A binder at this site must deal with two kinds of chemistry: a hydrophobic patch built largely from helices, and an exposed stretch of backbone flanked by charged side chains. The target was a PspA-associated domain-containing protein from Methanocella, and the binder was a nanobody. All structures and changes in binding were predicted, not measured.

Target sequence: MIIRIMNENQYIVPSLYYDDINRLDNEIVKLIAKGDREGFKEKYGELIALVRKNGVPMDVKTLKESDLIIPPADLTFEEAQKIFTGEGLIPG

Starting nanobody: QVQLVESGGGLVQAGGSLRLSCAASGSTYSLYYMGWYRQAPGKQRELVAAIDVFGSTEYADSVKGRFTLSRDNAKNTVYLQMNSLKPEDTAVYYCNVGGSLGYWGQGTQVTVSS

Here is the predicted structure of the unmutated complex.
Amino acid sequence: MIIRIMNENQYIVPSLYYDDINRLDNEIVKLIAKGDREGFKEKYGELIALVRKNGVPMDVKTLKESDLIIPPADLTFEEAQKIFTGEGLIPG
Amino acid sequence: QVQLVESGGGLVQAGGSLRLSCAASGSTYSLYYMGWYRQAPGKQRELVAAIDVFGSTEYADSVKGRFTLSRDNAKNTVYLQMNSLKPEDTAVYYCNVGGSLGYWGQGTQVTVSS
């Protein structure tokens, strides 16, 4: 499984981590929706650390074929809120 | 729980232009990076263009200078302006968020006749 962290690297991550990544992703979405800045910081850091710890880095030149693309590791809560709460026609 | 809705495909003569739209609904921080892929019959799906929330873009070499991707963050919508279209651009165009395992639209057909 190829995971890109934006502004960093692509990583080869064993597929057995897919469910853990999906669980962390779902938790992060909930924390953003609640306005929980410190919870977001902790959980997003856990997601990034999981990829970095269990992944083998690849050459950045293959960026366009990633299975999963994660925002930069230094994504702030404010940036995440803007993306999540962007004023689309139908709020989710 | 993200839904992606593409529009703007169609039939156009070579040298012509089309504008594709992809509107995203739902909540995910993965909307940070949105992209267009295309797949022609008998070929592998390829990245065409992608854009982040700050407007930074990436383009496939085959479309550089002809395609322009822009983003309206208030609407979570991306627009692909396709100019100087060639028959080789004929494909189904898919909107994507988060990579191949993320969220995909249903696709919109673009056909460029010679």

Residues are numbered sequentially along each chain, not by an antibody scheme. Initially, the binder's CDR1 loop covered the hydrophobic patch, CDR2 reached target R4 and I83, and CDR3 paired with the backbone of target S66, D67 and I69.

## Mutant 1: T28H and G99Y

The predicted effect of T28H with G99Y was much weaker binding than in the starting design. Binder T28 had grazed target I83 and F84, while G99 lay beside target S66, D67 and I69. The mutant could not be placed reliably, and neither edit could be blamed alone.

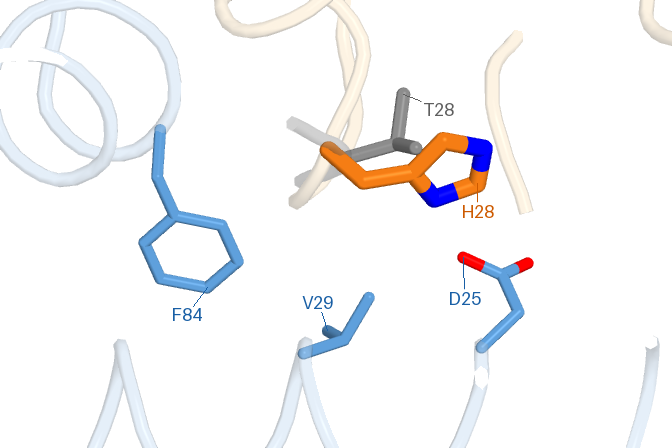
T28H overlaid on the earlier pose, with the old side chain gray, the new one orange, and target D25, V29 and F84 blue. Only one of the repeated predictions is pictured each time, with dashes for its possible hydrogen bonds; some don't hold up in repeat predictions, and the text doesn't count them.

## Mutant 2: Y59E and G98L

By the model's reckoning, the Y59E/G98L mutant bound far more weakly than the working design. Binder Y59 had made no consistent contact, whereas G98 had shared a backbone hydrogen bond with target I69. No dependable pose emerged, perhaps because leucine crowded that pairing.

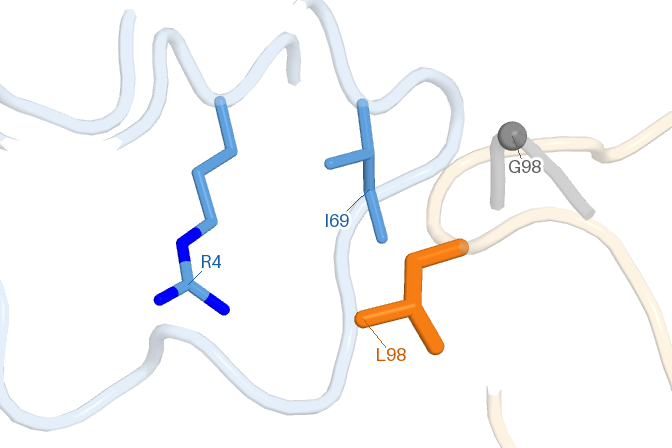
G98L overlaid on the earlier pose, with target R4 and I69.

## Mutant 3: V53W and L101R

Carrying V53W and L101R, the binder improved in predicted binding and became the working design. V53 had packed against target I83, and the larger tryptophan also reached K82. R101 lost leucine's contact with target M1 but kept those with Y18 and D67, including the backbone hydrogen bond, and added a salt bridge to D67. Binder S100 also gained a hydrogen bond to the target S66 backbone. Wider packing, charge pairing or both may have helped.

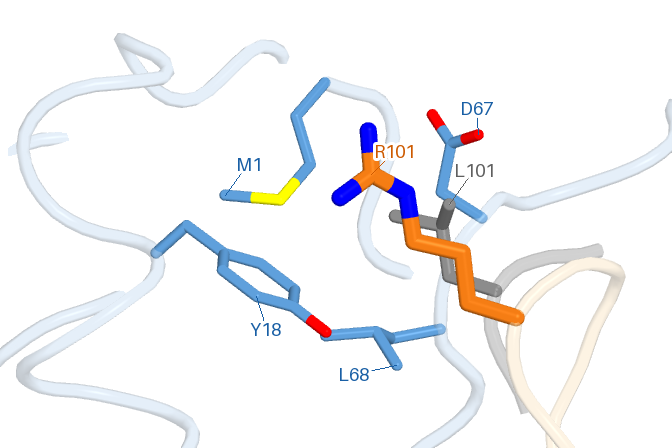
L101R with target M1, Y18, D67 and L68.

## Mutant 4: S27Y and S100P

For the S27Y/S100P mutant, computed binding was far weaker than that of the working design. Binder S27 had rested against target F84, and S100 had hydrogen-bonded to target S66 and D67. Proline lacks both the backbone NH and the hydroxyl, which may explain why no reliable complex was found.

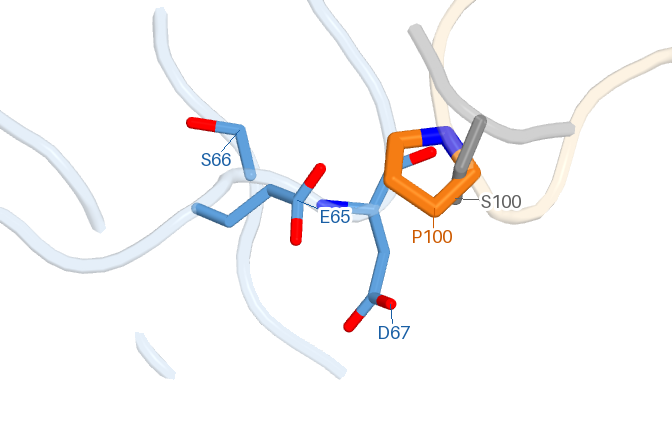
S100P with target E65, S66 and D67.

## Mutant 5: G98E

With G98E, predicted binding deteriorated sharply. The glycine had bonded to the backbone of target I69, and the mutant had no convincing pose. Such a close approach probably left little room for glutamate.

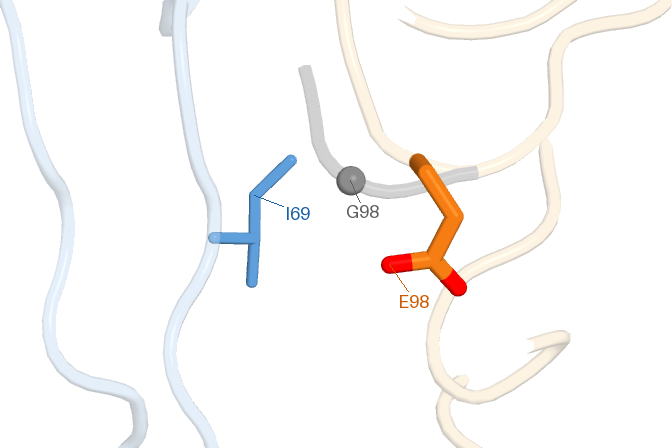
G98E with target I69.

## Mutant 6: G98L

The expected effect of G98L alone was much weaker binding. The pose that paired binder G98 with target I69 was again no longer supported. Charged and hydrophobic replacements had now fared alike, suggesting a problem of size or backbone geometry.

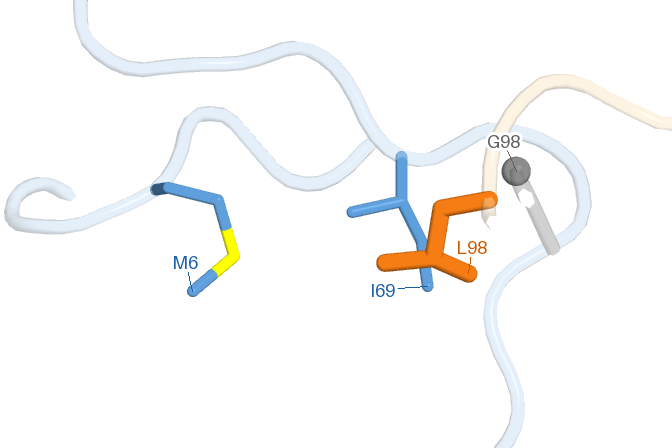
G98L overlaid on the earlier pose, with target M6 and I69.

## Mutant 7: S30M

The S30M mutant was predicted to be a stronger binder than the working design, and the edit was kept. Serine had lacked a steady partner, while methionine brushed target D25 and I69. Its longer, flexible side chain may have filled spare space, although such light contacts explain little.

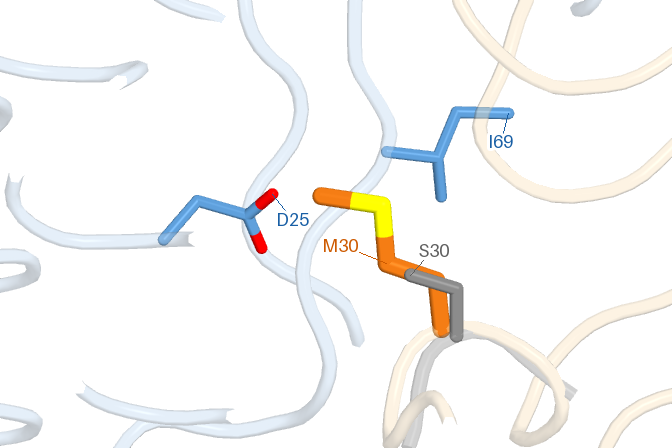
S30M with target D25 and I69.

## Mutant 8: G99S

Carrying G99S, the binder was severely impaired in predicted binding. Glycine had only skimmed the target, whereas serine hydrogen-bonded to the backbone of target S66 and packed against L68 and I69. However, binder S100 lost a hydrogen bond to target D67, and binder L47 lost contact with target L63. Even a small side chain may have shifted the loop at a cost exceeding the local gain.

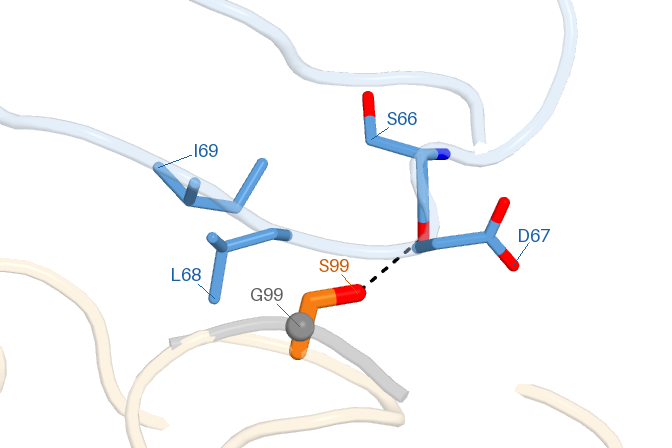
G99S with target S66, D67, L68 and I69.

## Mutant 9: E58D and S100E

Modelled binding of the E58D/S100E mutant was weaker than that of the working design. The shorter D58 lost the salt bridge to target R4 and the contact with L63, and binder Y33 also lost its hydrogen bond to R4. E100 preserved the backbone pairing but lost serine's additional hydrogen bonds and placed an acid near target D67. Either edit could have been responsible.

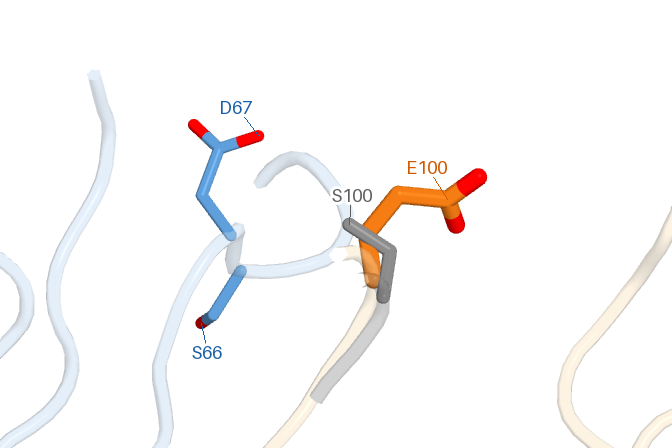
S100E with target S66 and D67.

## Mutant 10: T28V and Y29R

With T28V and Y29R, computed binding fell steeply. Binder T28 had been peripheral, but Y29 had hydrogen-bonded to target D25 and nestled among I28, V29, I32, Y44 and P71. No trustworthy pose remained, plausibly because charged arginine suited this largely nonpolar pocket poorly.

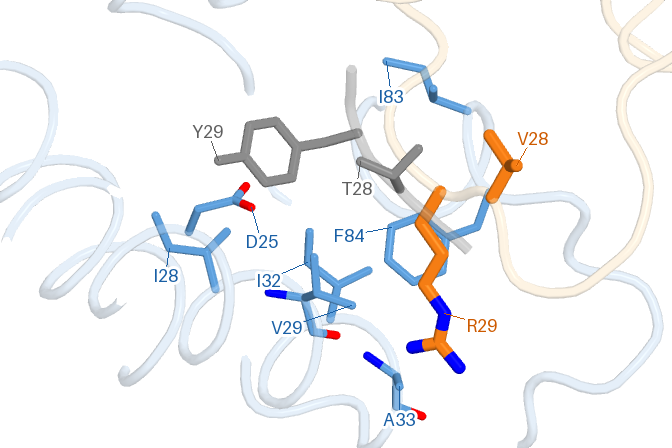
Y29R and T28V overlaid on the earlier pose, with target D25, I28, V29, I32 and F84.

## Mutant 11: T28K and G102Q

The predicted result of T28K with G102Q was far weaker binding. Binder T28 had lightly touched target V29, I83 and F84, and G102 had just reached target D67. These sparse contacts did not explain why the mutant lacked a reliable pose.

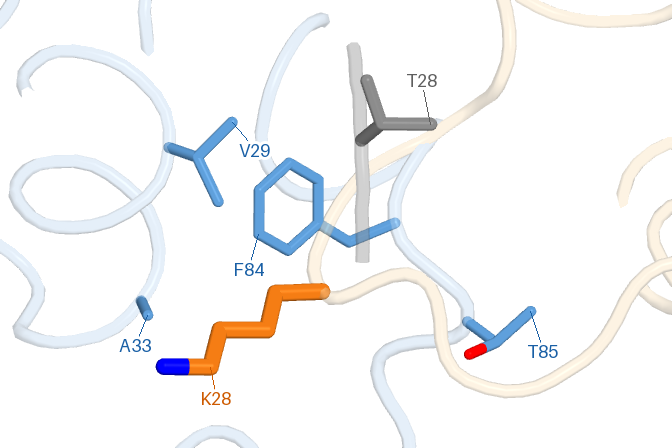
T28K overlaid on the earlier pose, with target V29, A33, F84 and T85.

## Mutant 12: S27G and F54T

By the model's estimate, the S27G/F54T mutant bound more strongly than the working design, and both edits were carried forward. Serine's packing against target F84 gave way to glancing contacts with V29 and F84. Threonine lost phenylalanine's faint contact with target E79, and binder L47 no longer met target L63. The contacts did not account for the gain.

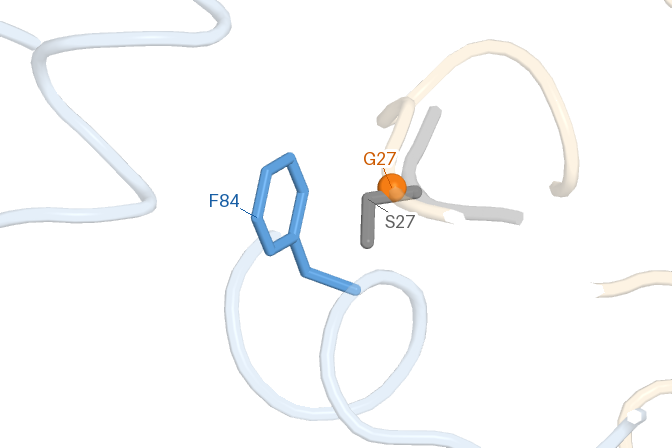
S27G with target F84.

## Mutant 13: Y32Q

Bearing Y32Q, the binder was greatly impaired in modelled binding. The tyrosine had lain against target M6, P71, P72, L75 and I83, and without it the placement became uncertain. The smaller, polar glutamine presumably could not replace an aromatic ring on this nonpolar surface.

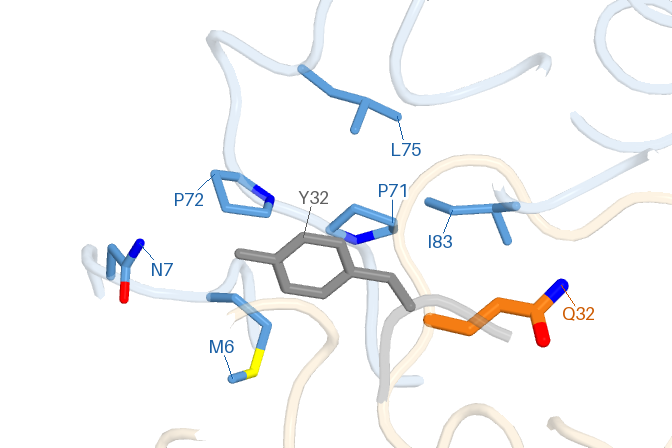
Y32Q overlaid on the earlier pose, with target M6, P71, P72, L75 and I83.

## Mutant 14: Y29T and G98M

For Y29T with G98M, predicted binding was far below that of the working design. The edits removed the ring from the pocket beside target D25 and added bulk next to target I69. Either could explain the absence of a credible pose.

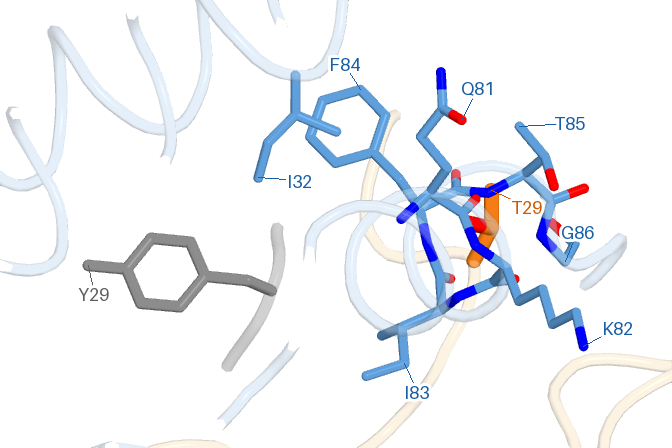
Y29T overlaid on the earlier pose, with target I32, K82, I83 and F84.

## Mutant 15: M30S and Y33Q

With M30S and Y33Q, computed binding deteriorated greatly, and no pose was dependable. M30S undid an earlier gain, removing a side chain that grazed target D25 and I69 through P71. Binder Y33 had hydrogen-bonded to target R4 and packed against M6 and I69. Earlier designs had held a pose with S30, which cast suspicion on Y33Q without isolating it.

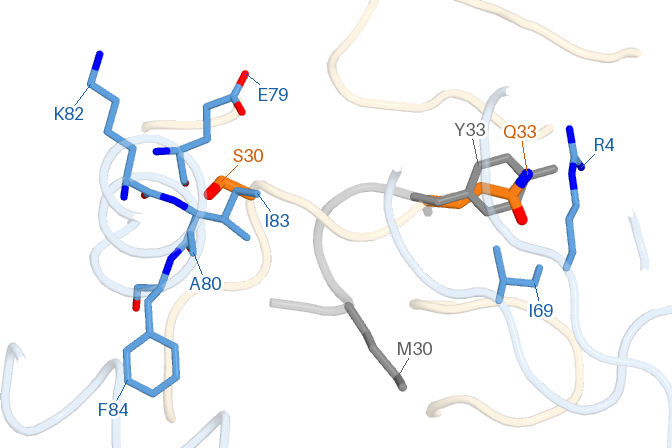
Y33Q and M30S overlaid on the earlier pose, with target R4, I69, I83 and F84.

## Mutant 16: Y29D and G99P

Y29D with G99P was expected to weaken binding greatly. Aspartate replaced the ring that bonded to target D25 with a like charge, and proline constrained the loop running along target S66 to I69. Both may have contributed to the lack of a settled pose.

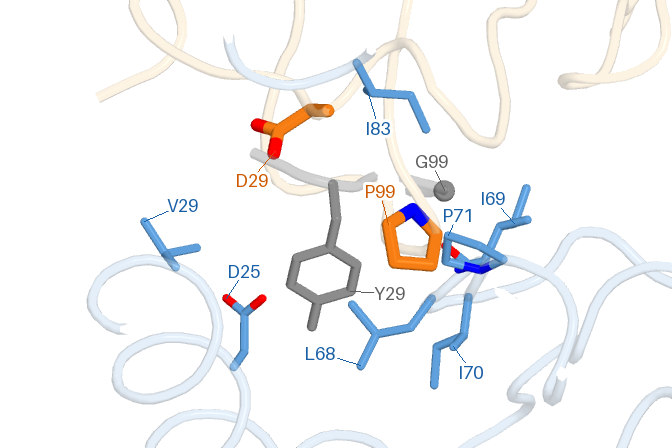
Y29D and G99P overlaid on the earlier pose, with target D25, V29, L68, I69 and P71.

## Mutant 17: Y29F and G99R

The Y29F/G99R mutant was modelled as a much weaker binder than the working design and could not be placed securely. Phenylalanine kept the ring but lacked the hydroxyl for bonding to target D25. Arginine added bulk beside target I69, where even serine had been unfavorable, so the hydroxyl's value remained unresolved.

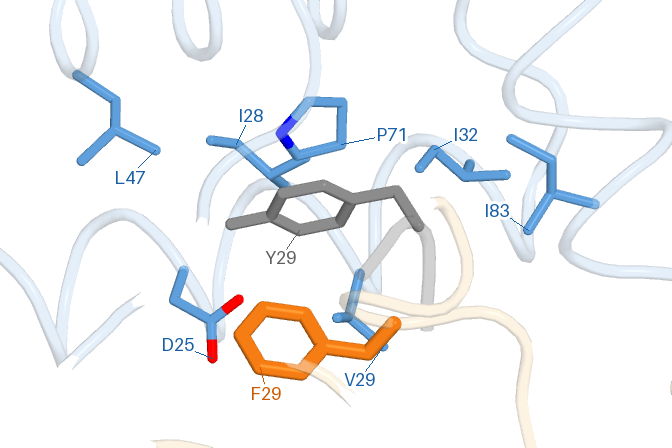
Y29F overlaid on the earlier pose, with target D25, I28, V29, I32 and P71.

## Mutant 18: T28V and S100P

Carrying T28V and S100P, the binder was heavily impaired in predicted binding. T28 had made only marginal contacts, whereas S100 had packed against target E65 and hydrogen-bonded to S66 and D67. As in mutant 4, no reliable pose emerged, consistent with proline disrupting those bonds, although S100P was never tested alone.

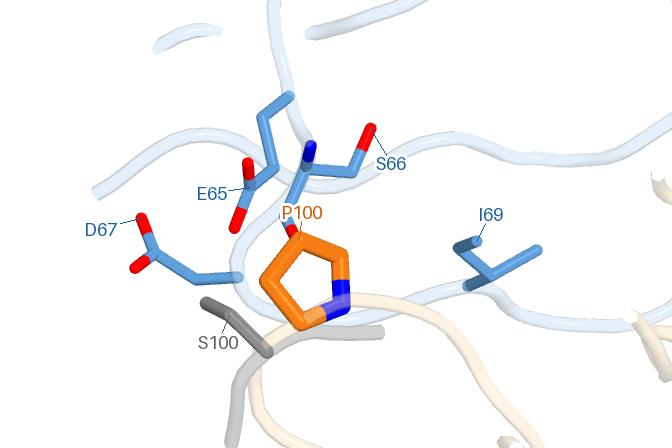
S100P overlaid on the earlier pose, with target E65, S66, D67 and I69.

## Final design and target preferences

The best design was mutant 12, which carried S27G, S30M, V53W, F54T and L101R. Its predicted binding was far stronger than that of the starting nanobody, and its interface was modelled with moderate confidence.

Final sequence: QVQLVESGGGLVQAGGSLRLSCAASGGTYMLYYMGWYRQAPGKQRELVAAIDWTGSTEYADSVKGRFTLSRDNAKNTVYLQMNSLKPEDTAVYYCNVGGSRGYWGQGTQVTVSS

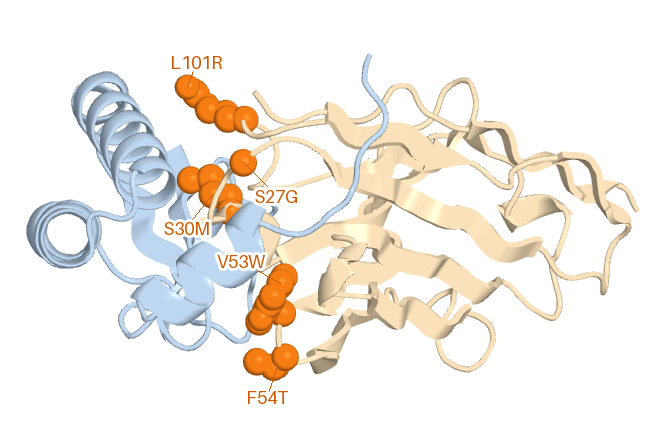
The final complex, with the target pale blue, the binder pale orange and side chains that differ from the start as orange spheres.

On the hydrophobic patch, the predictions favored aromatic binder residues: Y29 in the pocket beside target D25, Y32 over target P71 and P72, and W53 against target K82 and I83. Binder Y33 linked target M6 and I69 with R4, and a flexible methionine helped at binder position 30.

Along the exposed backbone, they favored glycine at binder positions 98 and 99 and a hydrogen-bonding serine at 100. Complementary charges surrounded this pairing, with binder R101, E58 and framework R45 meeting target D67, R4 and E65, respectively.

Single edits argued most directly against adding side chains at binder positions 98 or 99 and against exchanging the Y32 ring for a smaller polar group. Paired edits suggested also avoiding replacement of Y29 or Y33, proline or an acid at 100, and a shorter acid at 58.